Q: The target is a SpoIIAA-like protein from Desulfobaculum bizertense, possibly a single domain of it. Where does the minibinder sit?

Target: MIERIVLPQNSEALAFRICEKVTKEEYLDVVRPAAEEAFSGDKKIPLFIEVEPGTSFEVAALFEDSFVALKFHGKISRAAFVADEAWIKNTVSVVKTVLRIDAQTFPHEQRLDAIQWVTQ

Starting binder: QPAIFINFNGDEQETFQPFFEAVLEVIERVLDKLEENDDEDDEELYEEAEDELKSIEDQAAKLFEELAKKQQQ

Computed backbone of the complex, before any changes:
């Protein structure tokens, strides 16, 4: 499931919570329209993504992020990932270098720190 | 065909890794070329990238579909 959320004290951030099973249809219906709306202006937008443990992904959904990331790579000011699983931290470390984005991973216990950091 | 779901806490990460690296290589090449040409709106370059990324997706889907069938047999 992909859910668009609103961060406290920052309505300009593009924010999602990801849990259970992620499908291509959810990505196309939730993420793509929200990203096109948020990145339509000239301002860089904070990105906040919360990933719950045990989330599984439809293979078809995994590469939709890659083209959206490429298309909008210059529109992200900072990206915060709230997740406890090691694979996310490793992935974010590589992706931040390739996409040239200021990205950081936070454990769930530091969710409020992530919100504060990404909105600066 | 049934949807195939993967979880990155297990062995699926090793199978997925080459496709992930291929995706990153495409992205890096495109960003380098955009920076070299100072042309952020190169429609042809983005169309070629989308095609390459789609091809990687198709290869990954075929492999994971085959692996799922083997595990159920």
């Amino acid at each position: 499931m992909i859910e668009r959320i609103v961060l406290p004290q920052n309505s300009e951030a593009l924010a999602f919570r990801i849990c259970e099973k992620v499908t291509k249809e959810e990505y196309l219906d939730v993420v793509r329209p929200a990203a096109e709306e948020a990145f339509s202006g000239d301002k860089k937008i904070p990105l906040f993504i919360e990933v719950e443990p045990g989330t599984s992904f439809e293979v078809a959904a995994l590469f939709e992020d890659s083209f959206v990331a490429l298309k909008f790579h210059g529109k992200i000011s900072r990206a915060a990932f709230v997740a406890d699983e090691a694979w996310i931290k490793n992935t974010v470390s590589v992706v931040k270098t390739v996409l040239r984005i200021d990205a950081q991973t936070f454990p769930h216990e530091q969710r409020l720190d992530a919100i504060q950091w990404v909105t600066q | 065909q049934p949807a195939i779901f993967i979880n990155f806490n297990g062995d699926e990460q090793e199978t997925f890794q080459p496709f992930f690296e291929a995706v990153l290589e495409v992205i890096e090449r495109v960003l380098d070329k955009l920076e070299e040409n100072d042309d952020e709106d190169d429609e042809e370059l983005y169309e070629e990238a989308e095609d390459e990324l789609k091809s990687i997706e198709d290869q990954a889907a075929k492999l994971f579909e085959e692996l799922a069938k083997k595990q159920q047999q």

A: Its two helices cover a largely hydrophobic, helical patch that includes target Val59, Leu62, Phe63, Phe67, Leu70, Val95, Val98 and Leu99, with Arg100 at the rim. Its N-terminal loop runs beside target residues 56 to 59. All structures and binding outcomes here are computed, not measured.

Q: The first design is F19W+E57P. In the binder, Phe19 and Glu57 both lie against target Phe63, and Glu57 forms a salt bridge with target Lys24. What happens?

A: Predicted binding is reduced, and no reliable pose emerges. Proline may disrupt the second helix, though the bulkier tryptophan could also contribute.

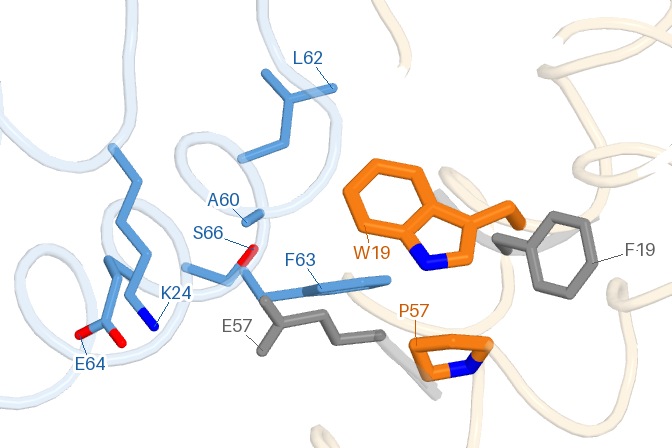
F19W+E57P near target Lys24, Leu62, Phe63 and Glu64, with old side chains gray, new ones orange and target residues blue. Dashes in these pictures mark polar contacts in a single prediction; only those that persist from model to model count as bonds in the text.

Q: What about N7D+L53M? Loop residue Asn7 grazes target residues 54 to 56, while Leu53, in the second helix, meets target Ser66 and Phe67.

A: This is expected to be a stronger binder and becomes the parent sequence. Asp7 only brushes target Ser56, whereas Met53 keeps leucine's contacts and adds target Leu70. Methionine's flexible reach may suit this hydrophobic surface, but neither edit is isolated.

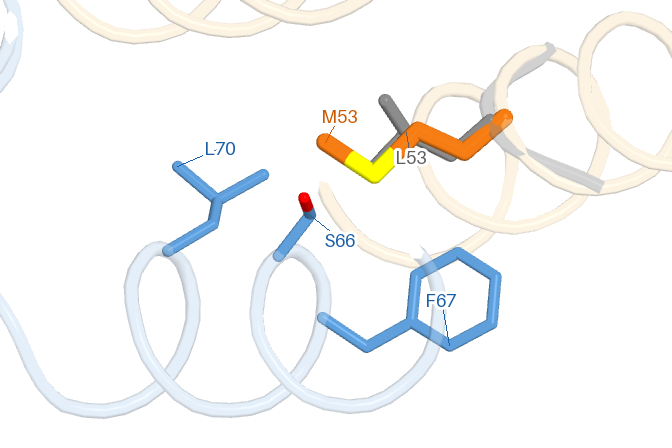
L53M beside target Ser66, Phe67 and Leu70.

Q: And N9R+F19W? Asn9 hydrogen-bonds to target Glu85 from the loop, and Phe19 now hardly reaches target Phe63.

A: The pair is predicted to be harmful. Arg9 makes a salt bridge with Glu85, but Trp19 remains marginal, and binder Ile6, Phe20 and Ala60 lose hydrophobic contacts. The new charge pair perhaps cannot repay that loss.

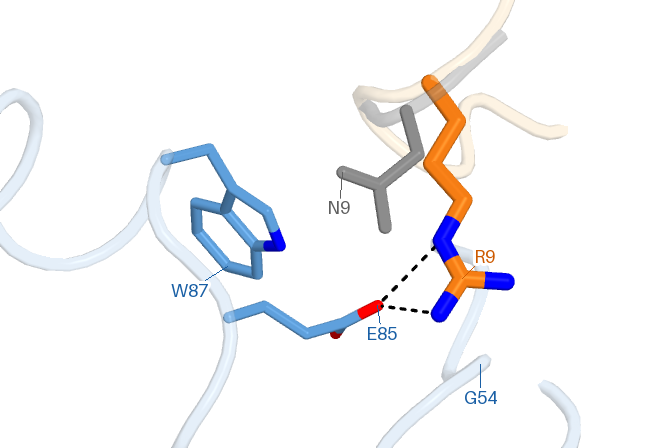
N9R with target Gly54, Glu85 and Trp87.

Q: How does N9Q+E50A fare? It alters the same partner of target Glu85, plus Glu50, which rests on target Phe67 from the second helix.

A: A weaker binder is expected. Gln9 keeps the hydrogen bond and Ala50 still touches Phe67, but binder Ile6 leaves target Leu62 and binder Phe8 leaves target Phe57. The longer glutamine may shift the loop.

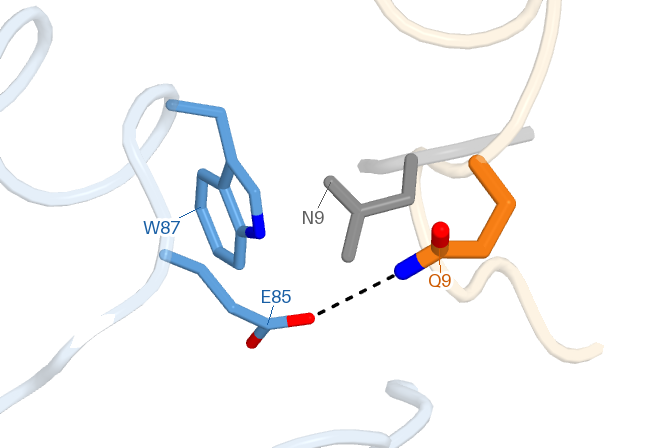
N9Q with target Glu85 and Trp87.

Q: Next is F5Y+I27K+E57D. Phe5 lies across target Lys21, Thr23 and residues 56 to 58. Ile27, in the first helix, contacts target Leu70, Val98 and Leu99, and Glu57 touches target Phe63.

A: Predicted binding is sharply reduced, with no trustworthy pose. Placing lysine's charge among three hydrophobic side chains is the likeliest problem, although the edits cannot be separated.

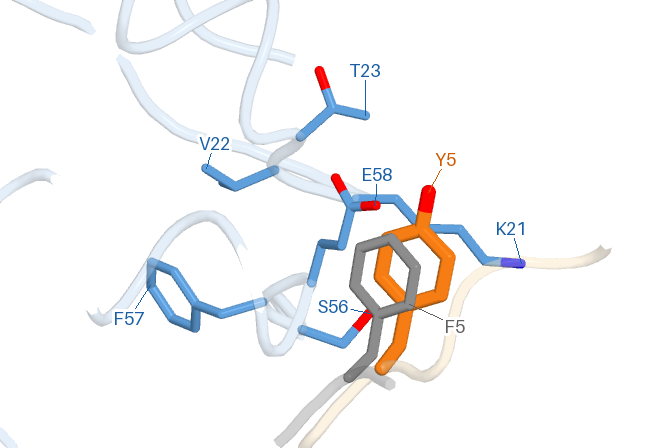
F5Y amid target Lys21, Thr23, Ser56, Phe57 and Glu58.

Q: What does F16Y+V23S+L24W do in the first helix? Phe16 covers target Leu62 and Phe63, Val23 meets Phe63, and Leu24 meets target Val98.

A: It is expected to be a weaker binder. Tyr16 and Ser23 keep their partners, and Trp24 spreads over target Ala69, Val94, Val95, Val98 and Leu99. However, binder Phe20 loses Val95 and binder Ile27 loses Leu99. Tryptophan may displace its neighbours, and the new hydroxyls may suit this greasy surface poorly.

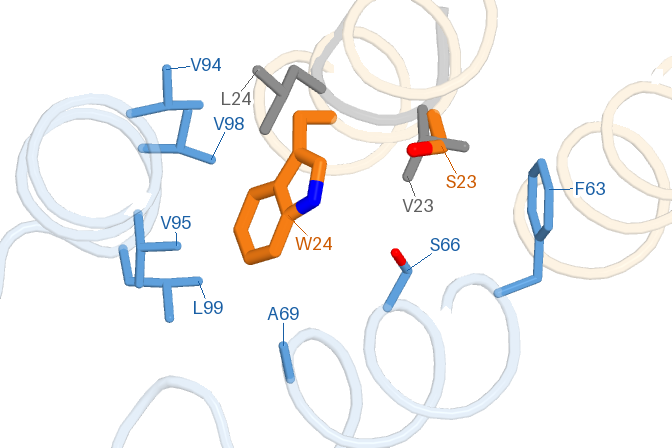
V23S and L24W facing target Phe63, Val94, Val95, Val98 and Leu99.

Q: Consider L31F+E50L. Leu31, in the first helix, sits among target Leu70, His73, Leu99 and Arg100, and Glu50 lies on target Phe67.

A: These edits are predicted to be harmful. Phe31 adds target Val98 and Leu50 adds Leu70, yet binder Ile6 and Phe20 lose target Leu62 and Val95, respectively. Extra bulk at this end may disturb the fit farther along.

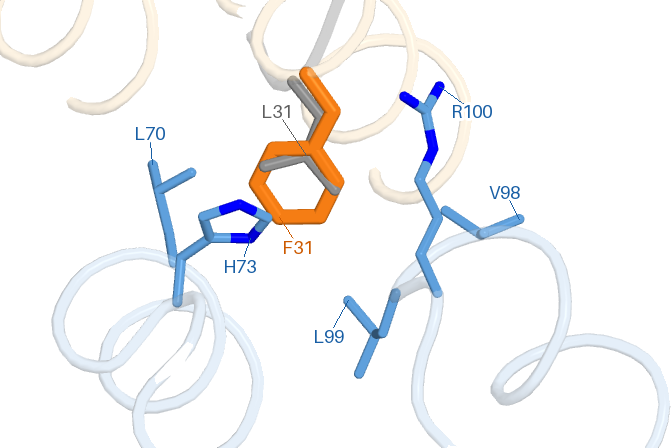
L31F among target Leu70, His73, Val98, Leu99 and Arg100.

Q: And E50F+E57M, replacing the glutamates that touch target Phe67 and Phe63, respectively?

A: Predicted binding is reduced. Phe50 extends to target Leu70 and Lys71, and Met57 to target Leu62. Meanwhile, binder Ile4, Ile6 and Phe16 lose packing against target Val59, Leu62 and Phe63, suggesting that the new side chains trade away existing contacts.

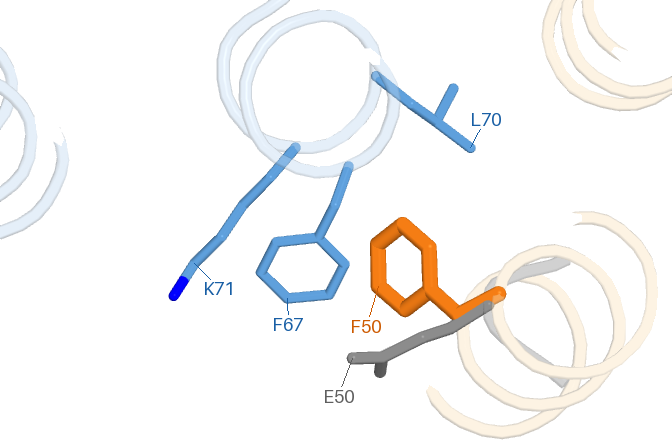
E50F beside target Phe67, Leu70 and Lys71.

Q: What comes of F16M+V23K? Both original residues contact target Phe63, and Phe16 also reaches target Leu62.

A: A much weaker binder is expected, and its placement is uncertain. Lys23 would probably bury a charge beside Phe63, while Met16 gives up an aromatic ring there. Either could matter.

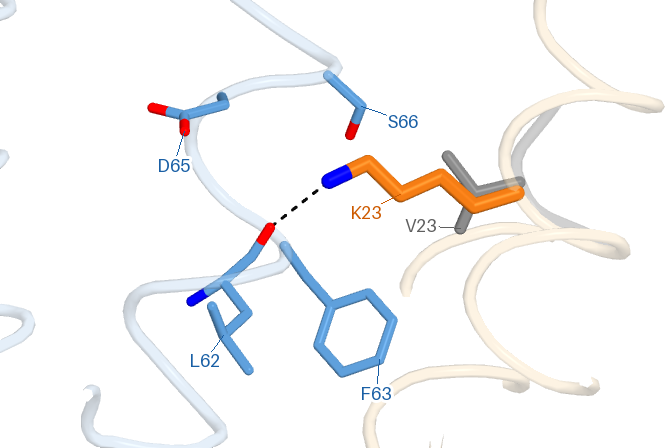
V23K near target Leu62, Phe63, Asp65 and Ser66.

Q: Now F5Y+E57L. Phe5 spans target Lys21, Thr23 and residues 56 to 58, while Glu57 leans on target Phe63.

A: The combination is predicted to be very harmful. Tyr5 preserves all of phenylalanine's contacts. Leu57 adds target Leu62, but binder Phe16 and Val23 both lose Phe63, and binder Ile6 loses Leu62. That points tentatively to leucine upsetting the packing around Phe63.

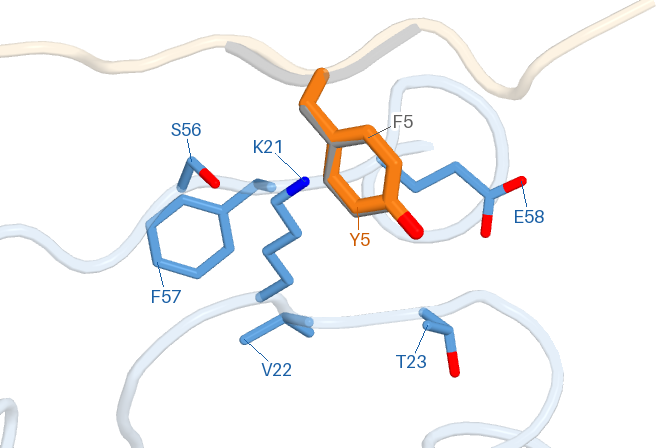
F5Y against target Lys21, Thr23, Ser56, Phe57 and Glu58.

Q: How about E28Q+M53W? Glu28, in the first helix, skims target Val98 and Arg100, and Met53 covers target Ser66, Phe67 and Leu70.

A: Predicted binding is reduced. Gln28 stays peripheral, while Trp53 adds packing on target Phe63 and hydrogen bonds to its backbone and to Ser66. Binder Ile6 loses target Leu62, but otherwise the contacts offer little explanation.

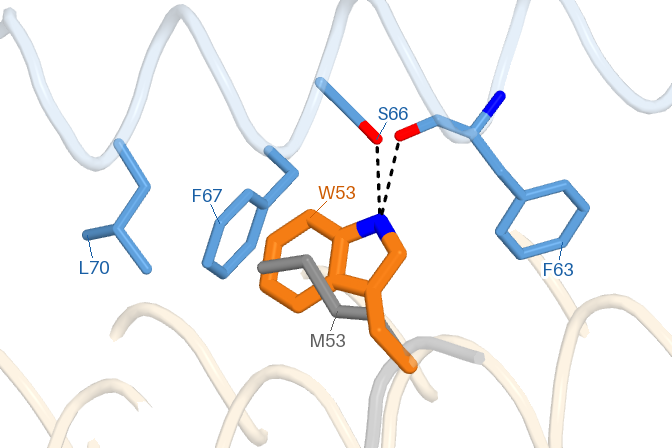
M53W with target Phe63, Ser66, Phe67 and Leu70.

Q: What of F8Y+Y46V+E50D? Loop residue Phe8 touches target Phe57, Leu62 and Trp87. In the second helix, Tyr46 meets target Leu70 and Lys71, and Glu50 meets target Phe67.

A: This is expected to be a far weaker binder. Tyr8 retains only Trp87. Val46 and Asp50 keep their partners, but binder Ile27 loses target Leu99 and binder Leu31 loses target Arg100. Both substitutes are smaller and less suited to a helix, which may loosen this end.

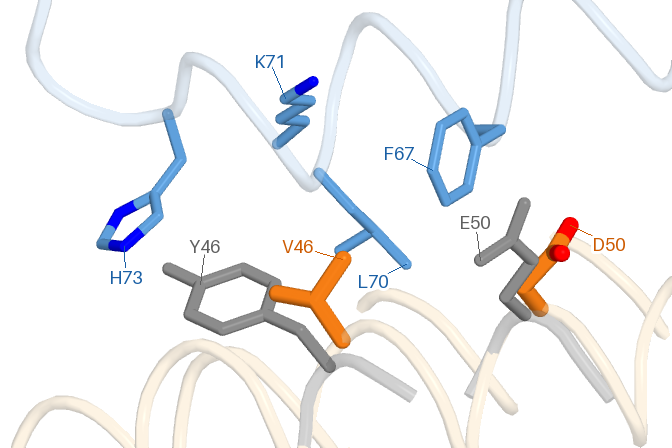
Y46V+E50D near target Phe67, Leu70, Lys71 and His73.

Q: And L31M+E35L? Leu31 contacts target Leu70, His73, Leu99 and Arg100, and nearby Glu35 forms a salt bridge with that arginine.

A: Predicted binding is essentially unchanged, so the parent sequence stays. Met31 loses Leu70, Leu35 rests against Arg100, and the arginine's salt bridges to binder positions 32 and 35 both vanish. They seem dispensable, or new packing, such as binder Leu24 on target Val94, compensates.

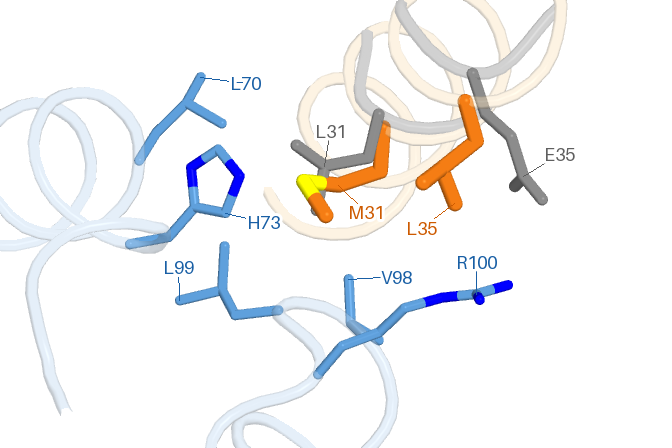
L31M+E35L around target Leu70, His73, Leu99 and Arg100.

Q: What does F8G+L31I bring? Phe8 lies against target Phe57, Leu62 and Trp87, and Leu31 against target Leu70, His73, Leu99 and Arg100.

A: Predicted binding is improved, and both edits enter the parent sequence. Ile31 keeps all of leucine's partners. Gly8 scarcely touches Trp87 and binder Asn9 loses its bond to target Glu85, but binder Asp7 gains a backbone hydrogen bond to Trp87 and packs against target Ser56. Glycine may let the loop settle differently, though isoleucine could share the credit.

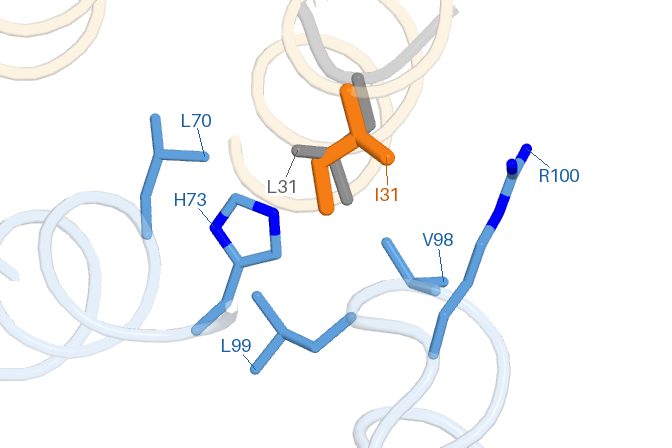
L31I among target Leu70, His73, Val98, Leu99 and Arg100.

Q: Take E28A+E50I+A68E. Glu28 grazes target Val98, Glu50 rests on target Phe67, and Ala68, in the second helix, has no lasting target contact.

A: The set is predicted to be harmless but brings no gain, so it is not kept. Ala28 brushes target Val98 and Leu99, Ile50 brushes Phe67 and target Leu70, and Glu68 stays clear. These positions look peripheral, and gains and losses elsewhere may cancel.

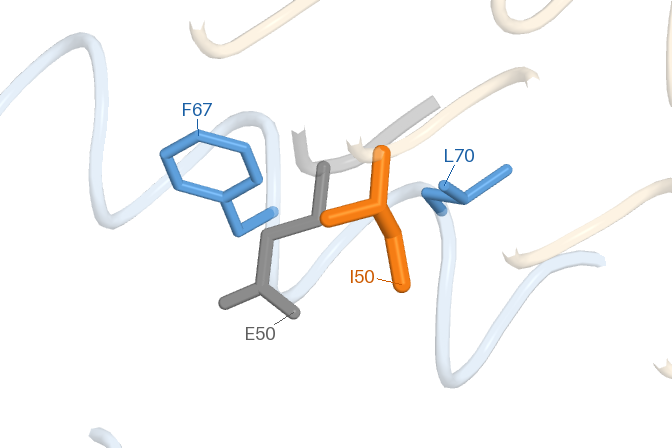
E50I beside target Phe67 and Leu70.

Q: What about I4P+F5Y+I6V in the loop? Ile4 and Ile6 make backbone hydrogen bonds to target Val59 and Phe57, respectively. Both pack against Val59, and Ile6 also against target Leu62. Phe5 spans target Lys21, Thr23 and residues 56 to 58.

A: A stronger binder is expected, and this becomes the parent sequence. Both backbone bonds survive. Pro4 still touches Val59, Tyr5 loses only Thr23, and Val6 gives up its side-chain packing. Proline may stiffen the loop in its bound shape. Tyrosine's own effect is unresolved, but it can evidently be accommodated, which shifts suspicion onto its earlier companion edits.

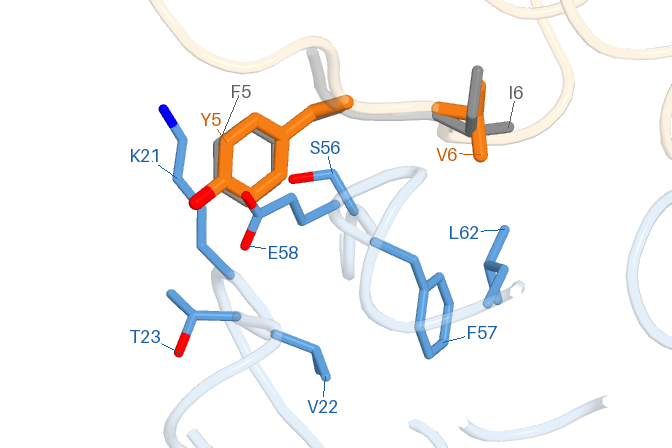
F5Y and I6V alongside target Lys21, Ser56, Phe57, Glu58 and Leu62.

Q: And Y46I+A68E? Tyr46 leans on target Leu70, while Ala68 makes no steady contact.

A: Predicted binding is greatly reduced, and no dependable pose is found. Since A68E appeared in a harmless set, Y46I is the likelier cause. As with valine, a beta-branched residue may fail to replace the ring's support at this end of the helix.

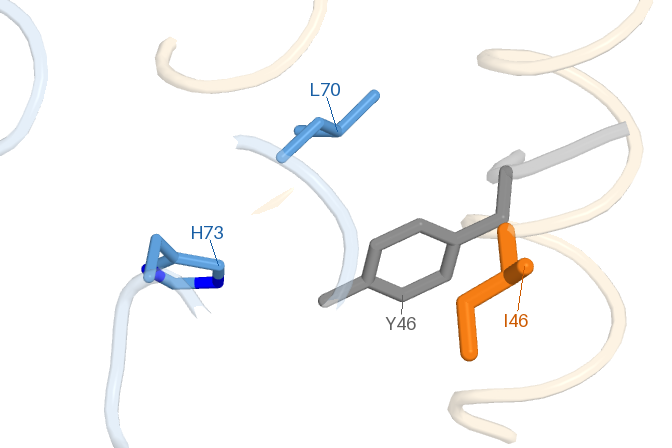
Y46I laid onto the earlier design's pose, near target Leu70 and His73.

Q: Which design is best overall?

A: The one carrying I4P+F5Y+I6V+N7D+F8G+L31I+L53M. It is expected to be a much stronger binder than the start, and its interface is modelled with confidence.

Final binder: QPAPYVDGNGDEQETFQPFFEAVLEVIERVIDKLEENDDEDDEELYEEAEDEMKSIEDQAAKLFEELAKKQQQ

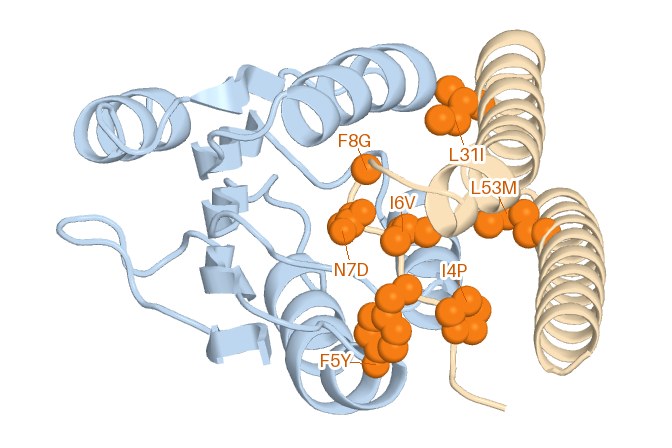
The whole final complex, with the target pale blue, the binder pale orange and side chains that differ from the start as orange spheres.

Q: What does this target want from a binder?

A: The predictions favor a loop whose positions 4 and 6 pair with the backbone of target Val59 and Phe57, with an aromatic residue at 5 and room for glycine at 8. Along the helices, they favor hydrophobic side chains of fitting size: binder Phe16 and Val23 on target Phe63, Phe20 on target Val95, and Leu24, Ile27 and Ile31 along target Val98 and Leu99. Binder Met53 suits target Ser66 and Phe67, binder Tyr46 suits target Leu70, and glutamate is best kept at binder position 57. The salt bridges to target Arg100 appear negotiable.

With edits always made in groups, individual blame is tentative, but the predictions disfavor lysine at binder positions 23 and 27, proline within the second helix, beta-branched residues at 46, and bulky additions that gain contacts while dislodging their neighbours.